Editing a nanobody against a Bacillales tRNA methyltransferase

The nanobody covers a mostly helical surface of its target, a tRNA methyltransferase from Bacillales, or possibly one domain of it. Aromatic and aliphatic side chains share this surface with several charged and polar ones.

Target sequence: MKIFENIINHKVSTITTEELLKYAKQFQISINQTQAKQIANYLRGKQVNIFQDSERSKIIKEIAKIAGPDTAREVNKLFMQFTK

Starting nanobody: QVQLVESGGGLVQAGGSLRLSCAVSGRTGGIMAIGWFRQAPGKEREFVATIITRVGLPLYADSVKGRFTISRDTAKNMVFLQMNSLKIEDTALYYCAVASRLRSRGSSDFDPIDYWGQGTQVTVSS

Folding the sequences together gives this model.
């Protein structure tokens, strides 16, 4: 497994509510504090590989449930800039 | 092929600062991430900091967050690591590394290739 992919996947699995809000603001993605907490709790402790299409899709579907389809679409665009 | 040359290492007292440089040359168009890793004697190589180039996102190891800053000069193909408030445990051989993506023939998948520099020694004394 590539070392930079491991770093990014680790960051996803350890992201805090505060970090998620910071990145959302930086990338102009609409997420409030309650939604960020729910997303961070969903991601925490999972050994996800966002470089795998099926695993990435599961994350995007959960974000759509928590924060709506428009936010999920914007997060997917960000992930695609890095994974595809 | 990507070539990486680190510089800026040296001896510094605890609490001091150093700035590491990495010159990146060769086939640079596929670079997805540029970063710094370090290895102390008898320890595994560990992540320090990276920039995700397409989005300009810096990521840091918890042990250096708030003390180290990674930056990039794209015009000069240079990456820098500003290291402040240095501690004895920061002593290590510091490597510049890149992840480069090559499109596989007949496939939409990309196979990132990691390239490494030869390293520059940082020694922090009390």
């Amino acid at each position: 497994m590539k070392i930079f992919e491991n770093i990014i996947n680790h960051k996803v699995s350890t992201i805090t509510t505060e970090e998620l809000l910071k990145y959302a603001k930086q990338f102009q993605i609409s997420i409030n504090q309650t939604q960020a907490k729910q997303i961070a709790n969903y991601l925490r402790g999972k050994q996800v590989n966002i470089f795998q299409d099926s695993e990435r899709s599961k994350i995007i579907k959960e974000i759509a449930k928590i924060a709506g389809p428009d936010t999920a679409r914007e997060v997917n665009k960000l992930f695609m800039q890095f994974t595809k | 092929q990507v070539q990486l040359v680190e510089s800026g290492g040296g001896l510094v007292q605890a609490g001091g600062s150093l700035r590491l440089s990495c010159a990146v040359s060769g086939r640079t168009g596929g670079i997805m991430a540029i970063g710094w890793f370090r290895q102390a004697p008898g320890k595994e190589r560990e992540f320090v900091a990276t920039i995700i180039t397409r989005v300009g996102l810096p990521l840091y190891a918890d042990s250096v967050k708030g003390r180290f800053t990674i930056s990039r000069d794209t015009a000069k193909n240079m990456v820098f690591l500003q290291m402040n408030s240095l501690k004895i445990e920061d002593t290590a051989l510091y490597y510049c590394a890149v992840a480069s993506r090559l499109r596989s023939r007949g496939s939409s998948d990309f196979d990132p290739i990691d390239y490494w520099g030869q390293g520059t020694q940082v020694t922090v004394s009390s």

Numbering is sequential along each chain and follows no antibody scheme. All structures are modelled, and each outcome comes from comparing computed interfaces, with nothing measured.

Initially, binder Ala33, Phe37, Thr50, Ala97 and Ala99 surround target Phe4, while framework Phe37, Phe47 and Trp116 cover target Ile3 and Ile7. CDR2 lies across target Ile8, Tyr23, Phe27, Leu78, Gln81 and Phe82. Each mutant is made from and compared with the parent sequence, meaning the best design so far.

The first mutant, p.Arg101Asn in CDR3, underperforms in silico. Arginine grazes target Thr83 and Lys84, whereas asparagine keeps no lasting contact. The lost reach or positive charge may matter, though such faint contacts are thin evidence.

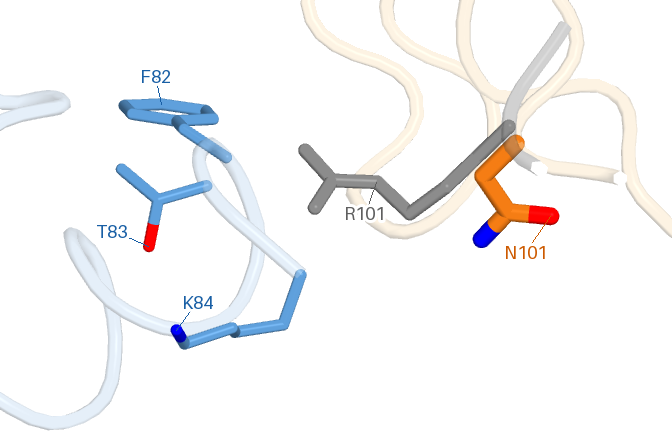
The p.Arg101Asn edit near target Thr83 and Lys84, with the old side chain gray, the new one orange and target residues blue. These views use one predicted model apiece and draw its polar contacts as dashes; a bond that most other predictions lack is treated as absent in the text.

The pair p.Ile52Val/p.Asp114Asn is predicted to be harmful. In CDR2, the smaller valine still meets target Ile8 and Phe82. In CDR3, asparagine settles against target Met1, where aspartate skimmed Lys2, Ile3 and Phe4. Either reduced hydrophobic bulk or the missing charge could be responsible.

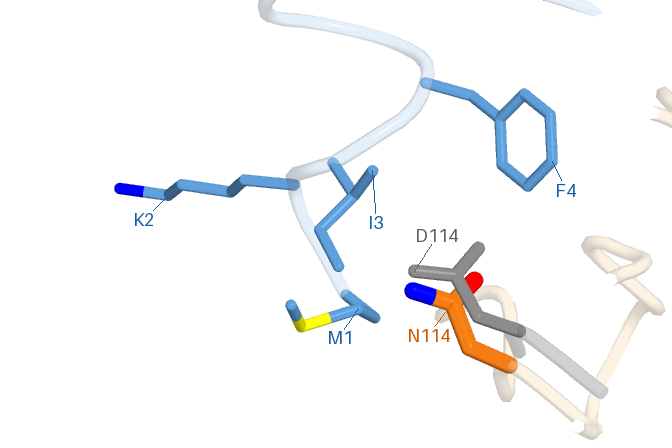
The p.Asp114Asn edit beside target Met1 through Phe4.

With p.Ala99Ile in CDR3, the design is inferior by the score. Isoleucine reaches target Met1 as well as Phe4, but binder Phe37 loses Phe4 and Ile7, and binder Thr50 loses Phe4. Although binder Ile52 picks up that ring, the added bulk seems to disturb its seating.

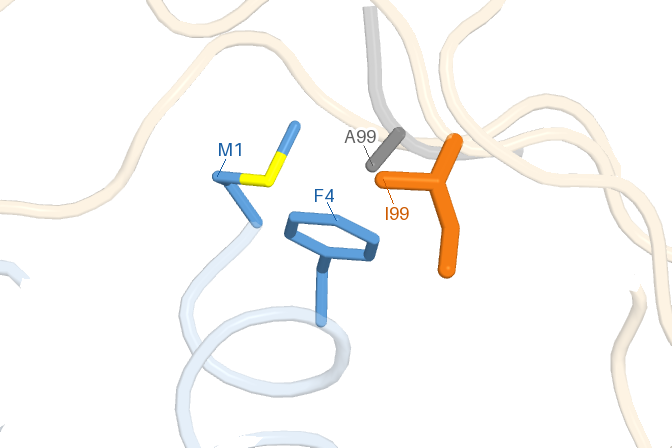
The p.Ala99Ile edit with target Met1 and Phe4.

The CDR1 edit p.Gly35Tyr is predicted to be harmless, but brings no gain and is not kept. Glycine lies at the edge of target Phe4, and tyrosine only brushes Phe4 and Ile7. The binder shifts, giving up Ala33 and Phe37 contacts with target Phe4 while forming others that may compensate, including a hydrogen bond from its Asp62 to target His10.

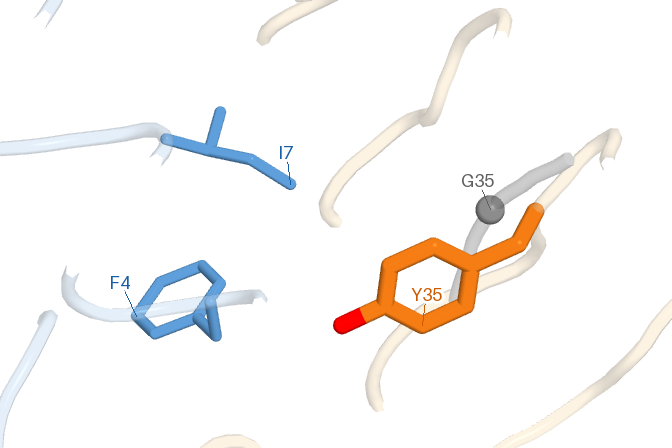
The p.Gly35Tyr edit near target Phe4 and Ile7.

Next, p.Leu57Phe/p.Arg101Ser underperforms in silico. Phenylalanine in CDR2 meets the same target rings as leucine, Tyr23 and Phe27, so its size adds no new partner. Serine retains only a faint touch on target Lys84, without arginine's approach to Thr83. The two effects cannot be separated.

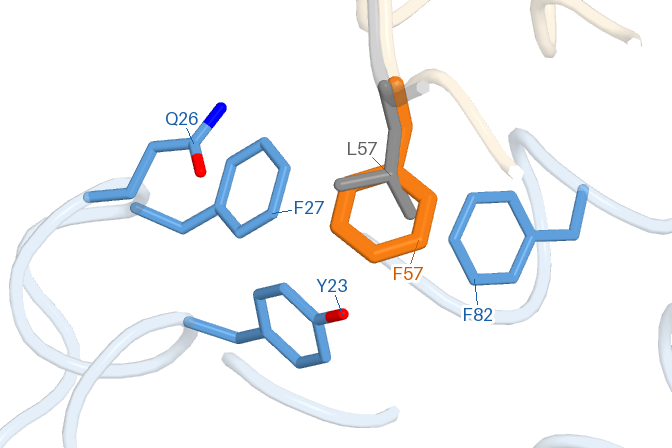
The p.Leu57Phe edit beside target Tyr23 and Phe27.

The mutant p.Met32Asn/p.Arg54Lys ties with the parent sequence by the score and is set aside. Asparagine in CDR1 loses methionine's light contact with target Phe82, and lysine in CDR2 stays near target Gln81 but leaves Lys84. The binder moves, apparently trading contacts evenly: its Leu102 gains target Phe4 and Phe82, while its Phe37 and Ile52 lose some packing.

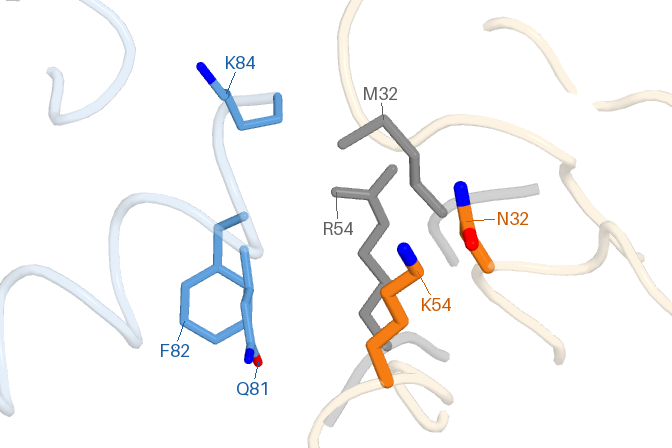
The p.Met32Asn/p.Arg54Lys edits with target Gln81, Phe82 and Lys84.

Combining p.Gly35Ser/p.Asp114Phe is predicted to be harmful. Serine makes no stable contact, while phenylalanine presses against target Ile3 and Phe4, which aspartate only skimmed. Binder Phe37 and Thr50 lose their hold on Phe4, suggesting that new packing comes at the expense of the existing pocket.

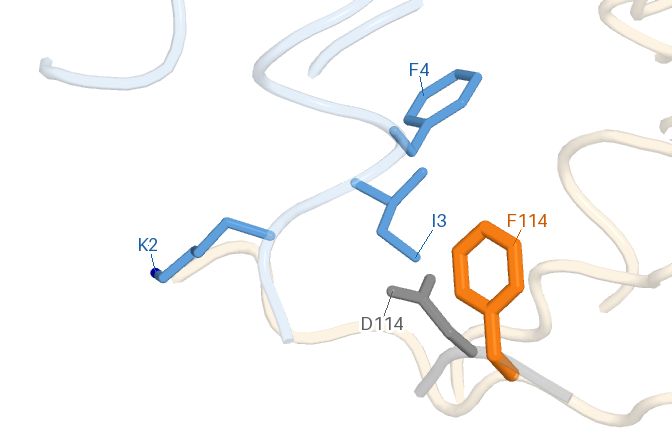
The p.Asp114Phe edit beside target Lys2, Ile3 and Phe4.

The edit p.Ala99Gly outperforms the parent sequence in silico and is carried forward. Removing the methyl group reduces direct contact with target Phe4, yet binder Arg101 gains a salt bridge to target Glu5. Glycine may give CDR3 the room or flexibility to place that arginine, a reading consistent with the poor showing of isoleucine here.

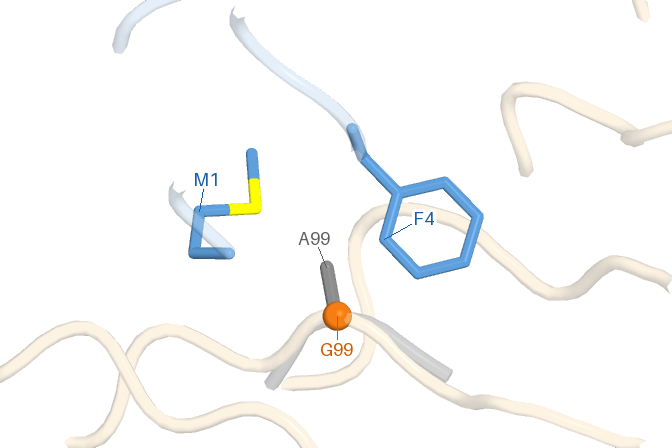
The p.Ala99Gly edit with target Met1 and Phe4.

Against this new parent sequence, p.Gly99Arg/p.Asp114Ser is far inferior by the score. The new arginine lies against target Phe4 and pairs with Glu5, but binder Arg101 loses its own bridge to Glu5. Serine also gives up aspartate's contact with target Ile3. One salt bridge simply replaces another, possibly with crowding near Phe4.

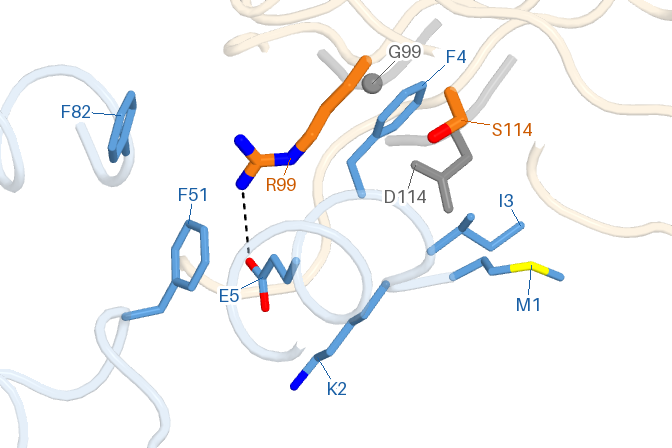
The p.Gly99Arg/p.Asp114Ser edits near target Ile3, Phe4 and Glu5.

The conservative p.Asp114Glu is predicted to be harmless and is not adopted. Aspartate rests against target Ile3; the longer glutamate also reaches Met1 and hydrogen bonds to the backbone of Met1, Lys2 and Ile3. The cost of ordering and desolvating this side chain may cancel those gains.

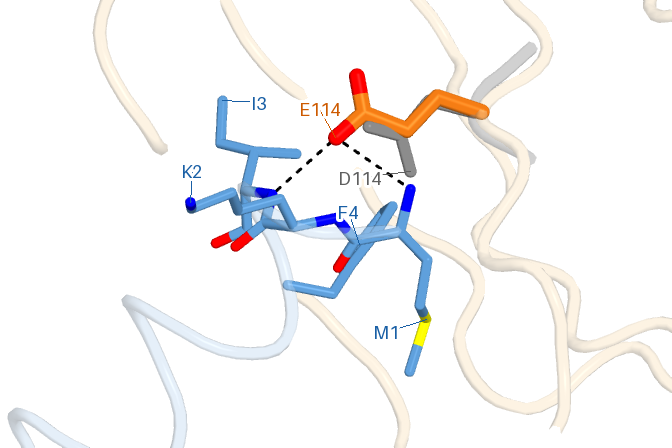
The p.Asp114Glu edit beside target Met1 through Phe4.

In CDR2, p.Leu57Val is superior by the score and joins the parent sequence. Leucine at this stage engages only target Tyr23, whereas valine engages both Tyr23 and Phe27. Binder Met32 also gains target Ile8. A compact, branched side chain probably lets the binder sit more snugly against these rings.

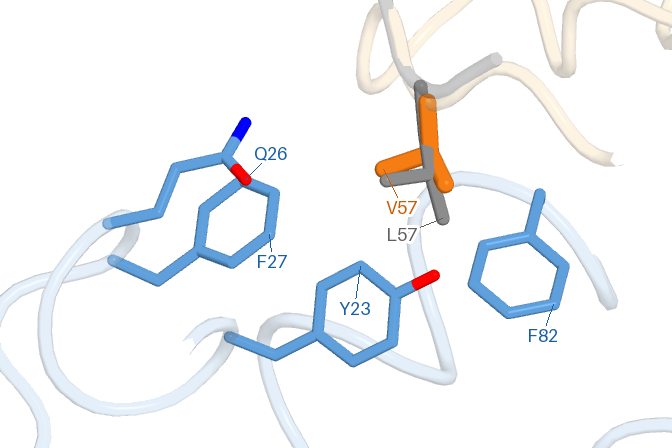
The p.Leu57Val edit beside target Tyr23 and Phe27.

The CDR3 edit p.Ile113Val makes no appreciable difference in silico, so isoleucine stays. A glancing contact with target Met1 becomes a hydrogen bond between the two backbones, which by itself appears to offer little.

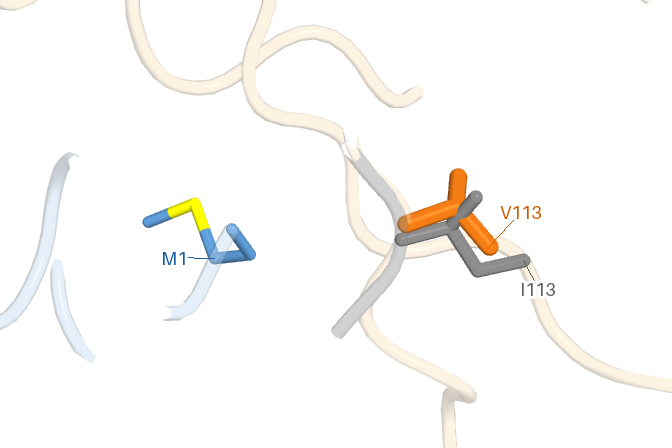
The p.Ile113Val edit near target Met1.

Its neighbour, p.Pro112Asp, is predicted to be very harmful. Proline rests on target Met1, while aspartate contacts Ile3 and Phe4 and hydrogen bonds to their backbone. The binder repositions, and although its Leu59 and Leu102 find new partners, its Met32 leaves target Ile8, Phe51 and Phe82. Proline's rigid ring may be holding CDR3 in a useful shape.

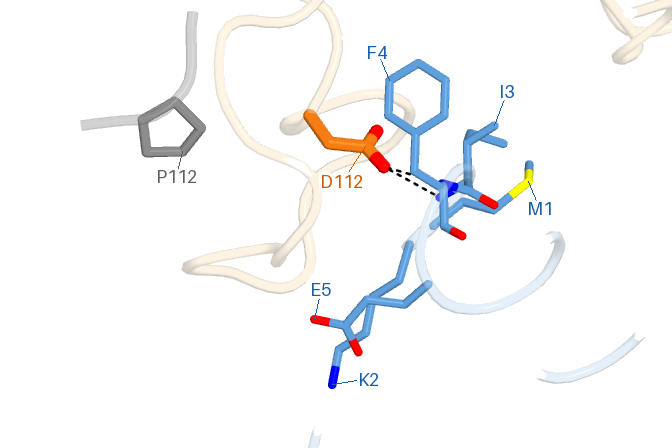
The p.Pro112Asp edit near target Met1 through Glu5, with the old binder laid onto the new pose.

The mutant p.Val55Ala/p.Ser100Tyr underperforms in silico. Valine in CDR2 spans target Phe27, Leu78, Gln81 and Phe82, but alanine keeps only Phe82. Tyrosine in CDR3 adds a mere brush with target Met1, and binder Arg101 loses its bonds to target Glu5 and the Thr83 backbone. An underfilled hydrophobic patch is a plausible cause, though neither edit is tested alone.

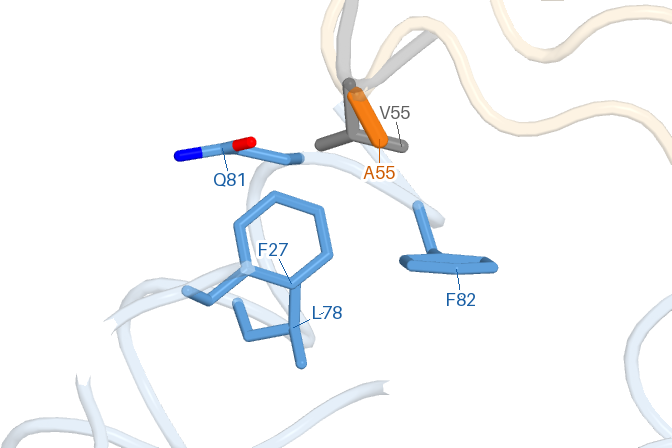
The p.Val55Ala edit among target Phe27, Leu78, Gln81 and Phe82.

With p.Thr50Asp/p.Asp114Phe, the design is far inferior by the score. In the parent sequence, Thr50 in CDR2 contacts target Phe4 and Asp114 contacts target Met1. The mutant cannot be placed reliably, so its contacts are unknown. Burying a carboxylate beside Phe4 could be costly, but that remains conjecture.

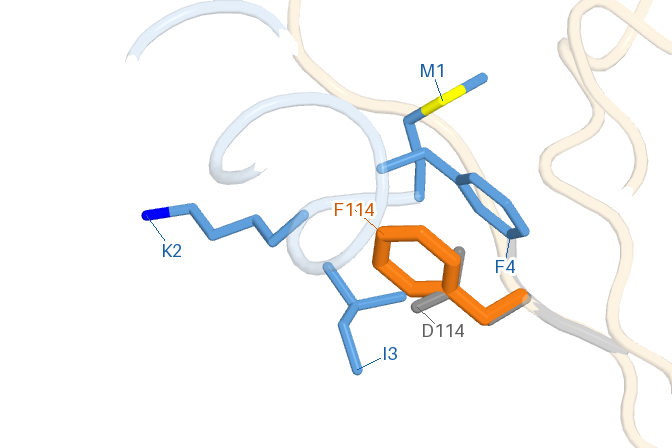
The p.Asp114Phe edit near target Met1 through Phe4, with the mutant laid onto the earlier design's pose.

The edit p.Pro112Leu underperforms severely in silico. Leucine exchanges proline's contact with target Met1 for Phe4, Glu5 and Phe51, and its backbone hydrogen bonds to Glu5. Despite further gains along CDR3, binder Met32 loses target Ile8 and Phe51, and binder Val55 loses target Gln81. Since both hydrophobic and acidic replacements fare badly, loop shape is the likelier issue.

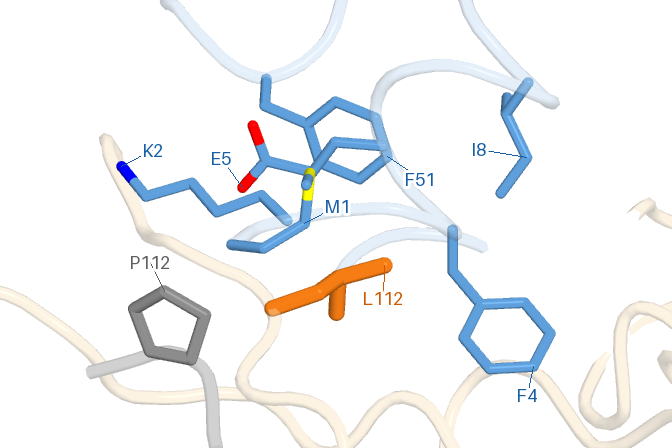
The p.Pro112Leu edit with target Met1, Phe4, Glu5 and Phe51.

The pair p.Ile34Leu/p.Pro112Arg is predicted to be harmful. Leucine in CDR1 remains as marginal to target Phe4 as isoleucine. Arginine keeps target Met1 and bridges to Glu5, but binder Arg101 loses that bridge, and binder Met32 again leaves target Ile8 and Phe51. This resembles the other proline replacements, although the accompanying edit may contribute.

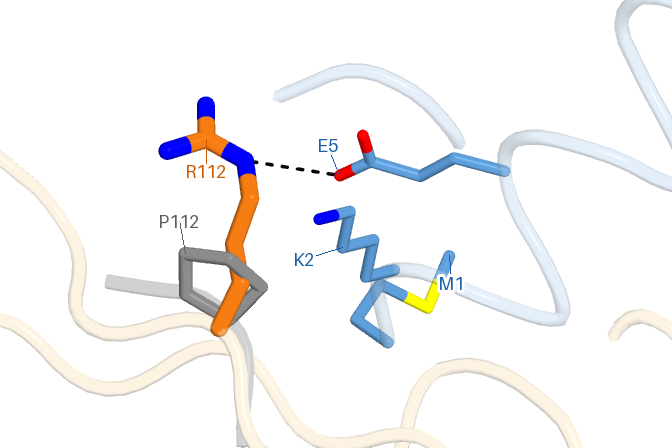
The p.Pro112Arg edit near target Met1, Lys2 and Glu5.

Back in CDR2, p.Val55Phe is greatly inferior by the score. The ring meets the same target residues as valine: Phe27, Leu78, Gln81 and Phe82. CDR3 gains hydrogen bonds to the target's first residues, but binder Met32 loses target Ile8 and Phe51. Phenylalanine may be too large to fit without disturbing nearby packing.

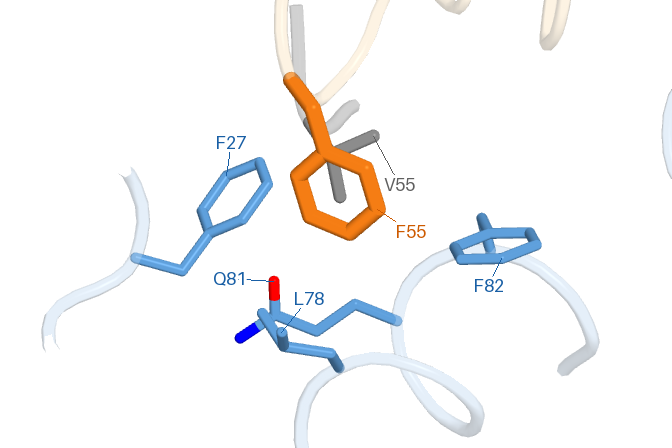
The p.Val55Phe edit among target Phe27, Leu78, Gln81 and Phe82.

The mutant p.Arg54Lys/p.Val55Ile is predicted to be helpful, and both edits are kept. Lysine settles against target Gln81, which arginine only grazed, and isoleucine preserves all of valine's partners. One extra carbon may fill the patch without the bulk of a ring, but the credit cannot be assigned to either edit alone.

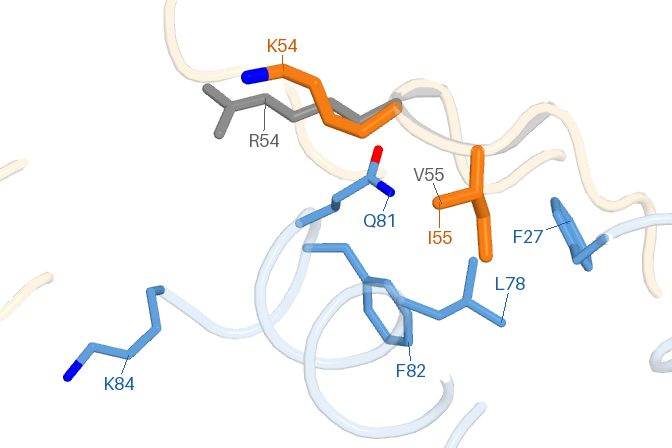
The p.Arg54Lys/p.Val55Ile edits with target Phe27, Leu78, Gln81 and Phe82.

The best design overall carries p.Arg54Lys/p.Val55Ile/p.Leu57Val/p.Ala99Gly. It far outperforms the starting nanobody in silico, and its interface is predicted with confidence.

Final sequence: QVQLVESGGGLVQAGGSLRLSCAVSGRTGGIMAIGWFRQAPGKEREFVATIITKIGVPLYADSVKGRFTISRDTAKNMVFLQMNSLKIEDTALYYCAVGSRLRSRGSSDFDPIDYWGQGTQVTVSS

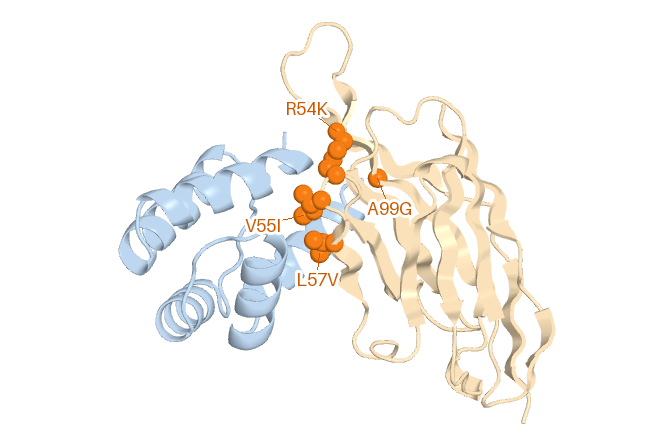
The final complex, with the target pale blue, the binder pale orange and side chains that differ from the start as orange spheres.

For this target, the predictions favor a binder that cradles target Phe4 with small, uncharged Ala33, Thr50 and Ala97, leaves room with Gly99, and covers target Ile3 and Ile7 with framework aromatics. In CDR2 they favor moderately sized, branched side chains: Ile52 against target Ile8 and Phe82, Ile55 in the patch around target Leu78, and Val57 against target Tyr23 and Phe27, with Lys54 alongside on target Gln81.

The preferred models also keep binder Met32 against target Ile8, Phe51 and Phe82, binder Arg101 paired with target Glu5, and proline at binder position 112. Either acidic residue serves at binder position 114. The predictions argue against bulk at binder position 99, phenylalanine at 55, and replacing Arg101 or Pro112, and less certainly against phenylalanine at 57 or an acid at 50. New contacts tend to bring no predicted benefit when they displace established ones.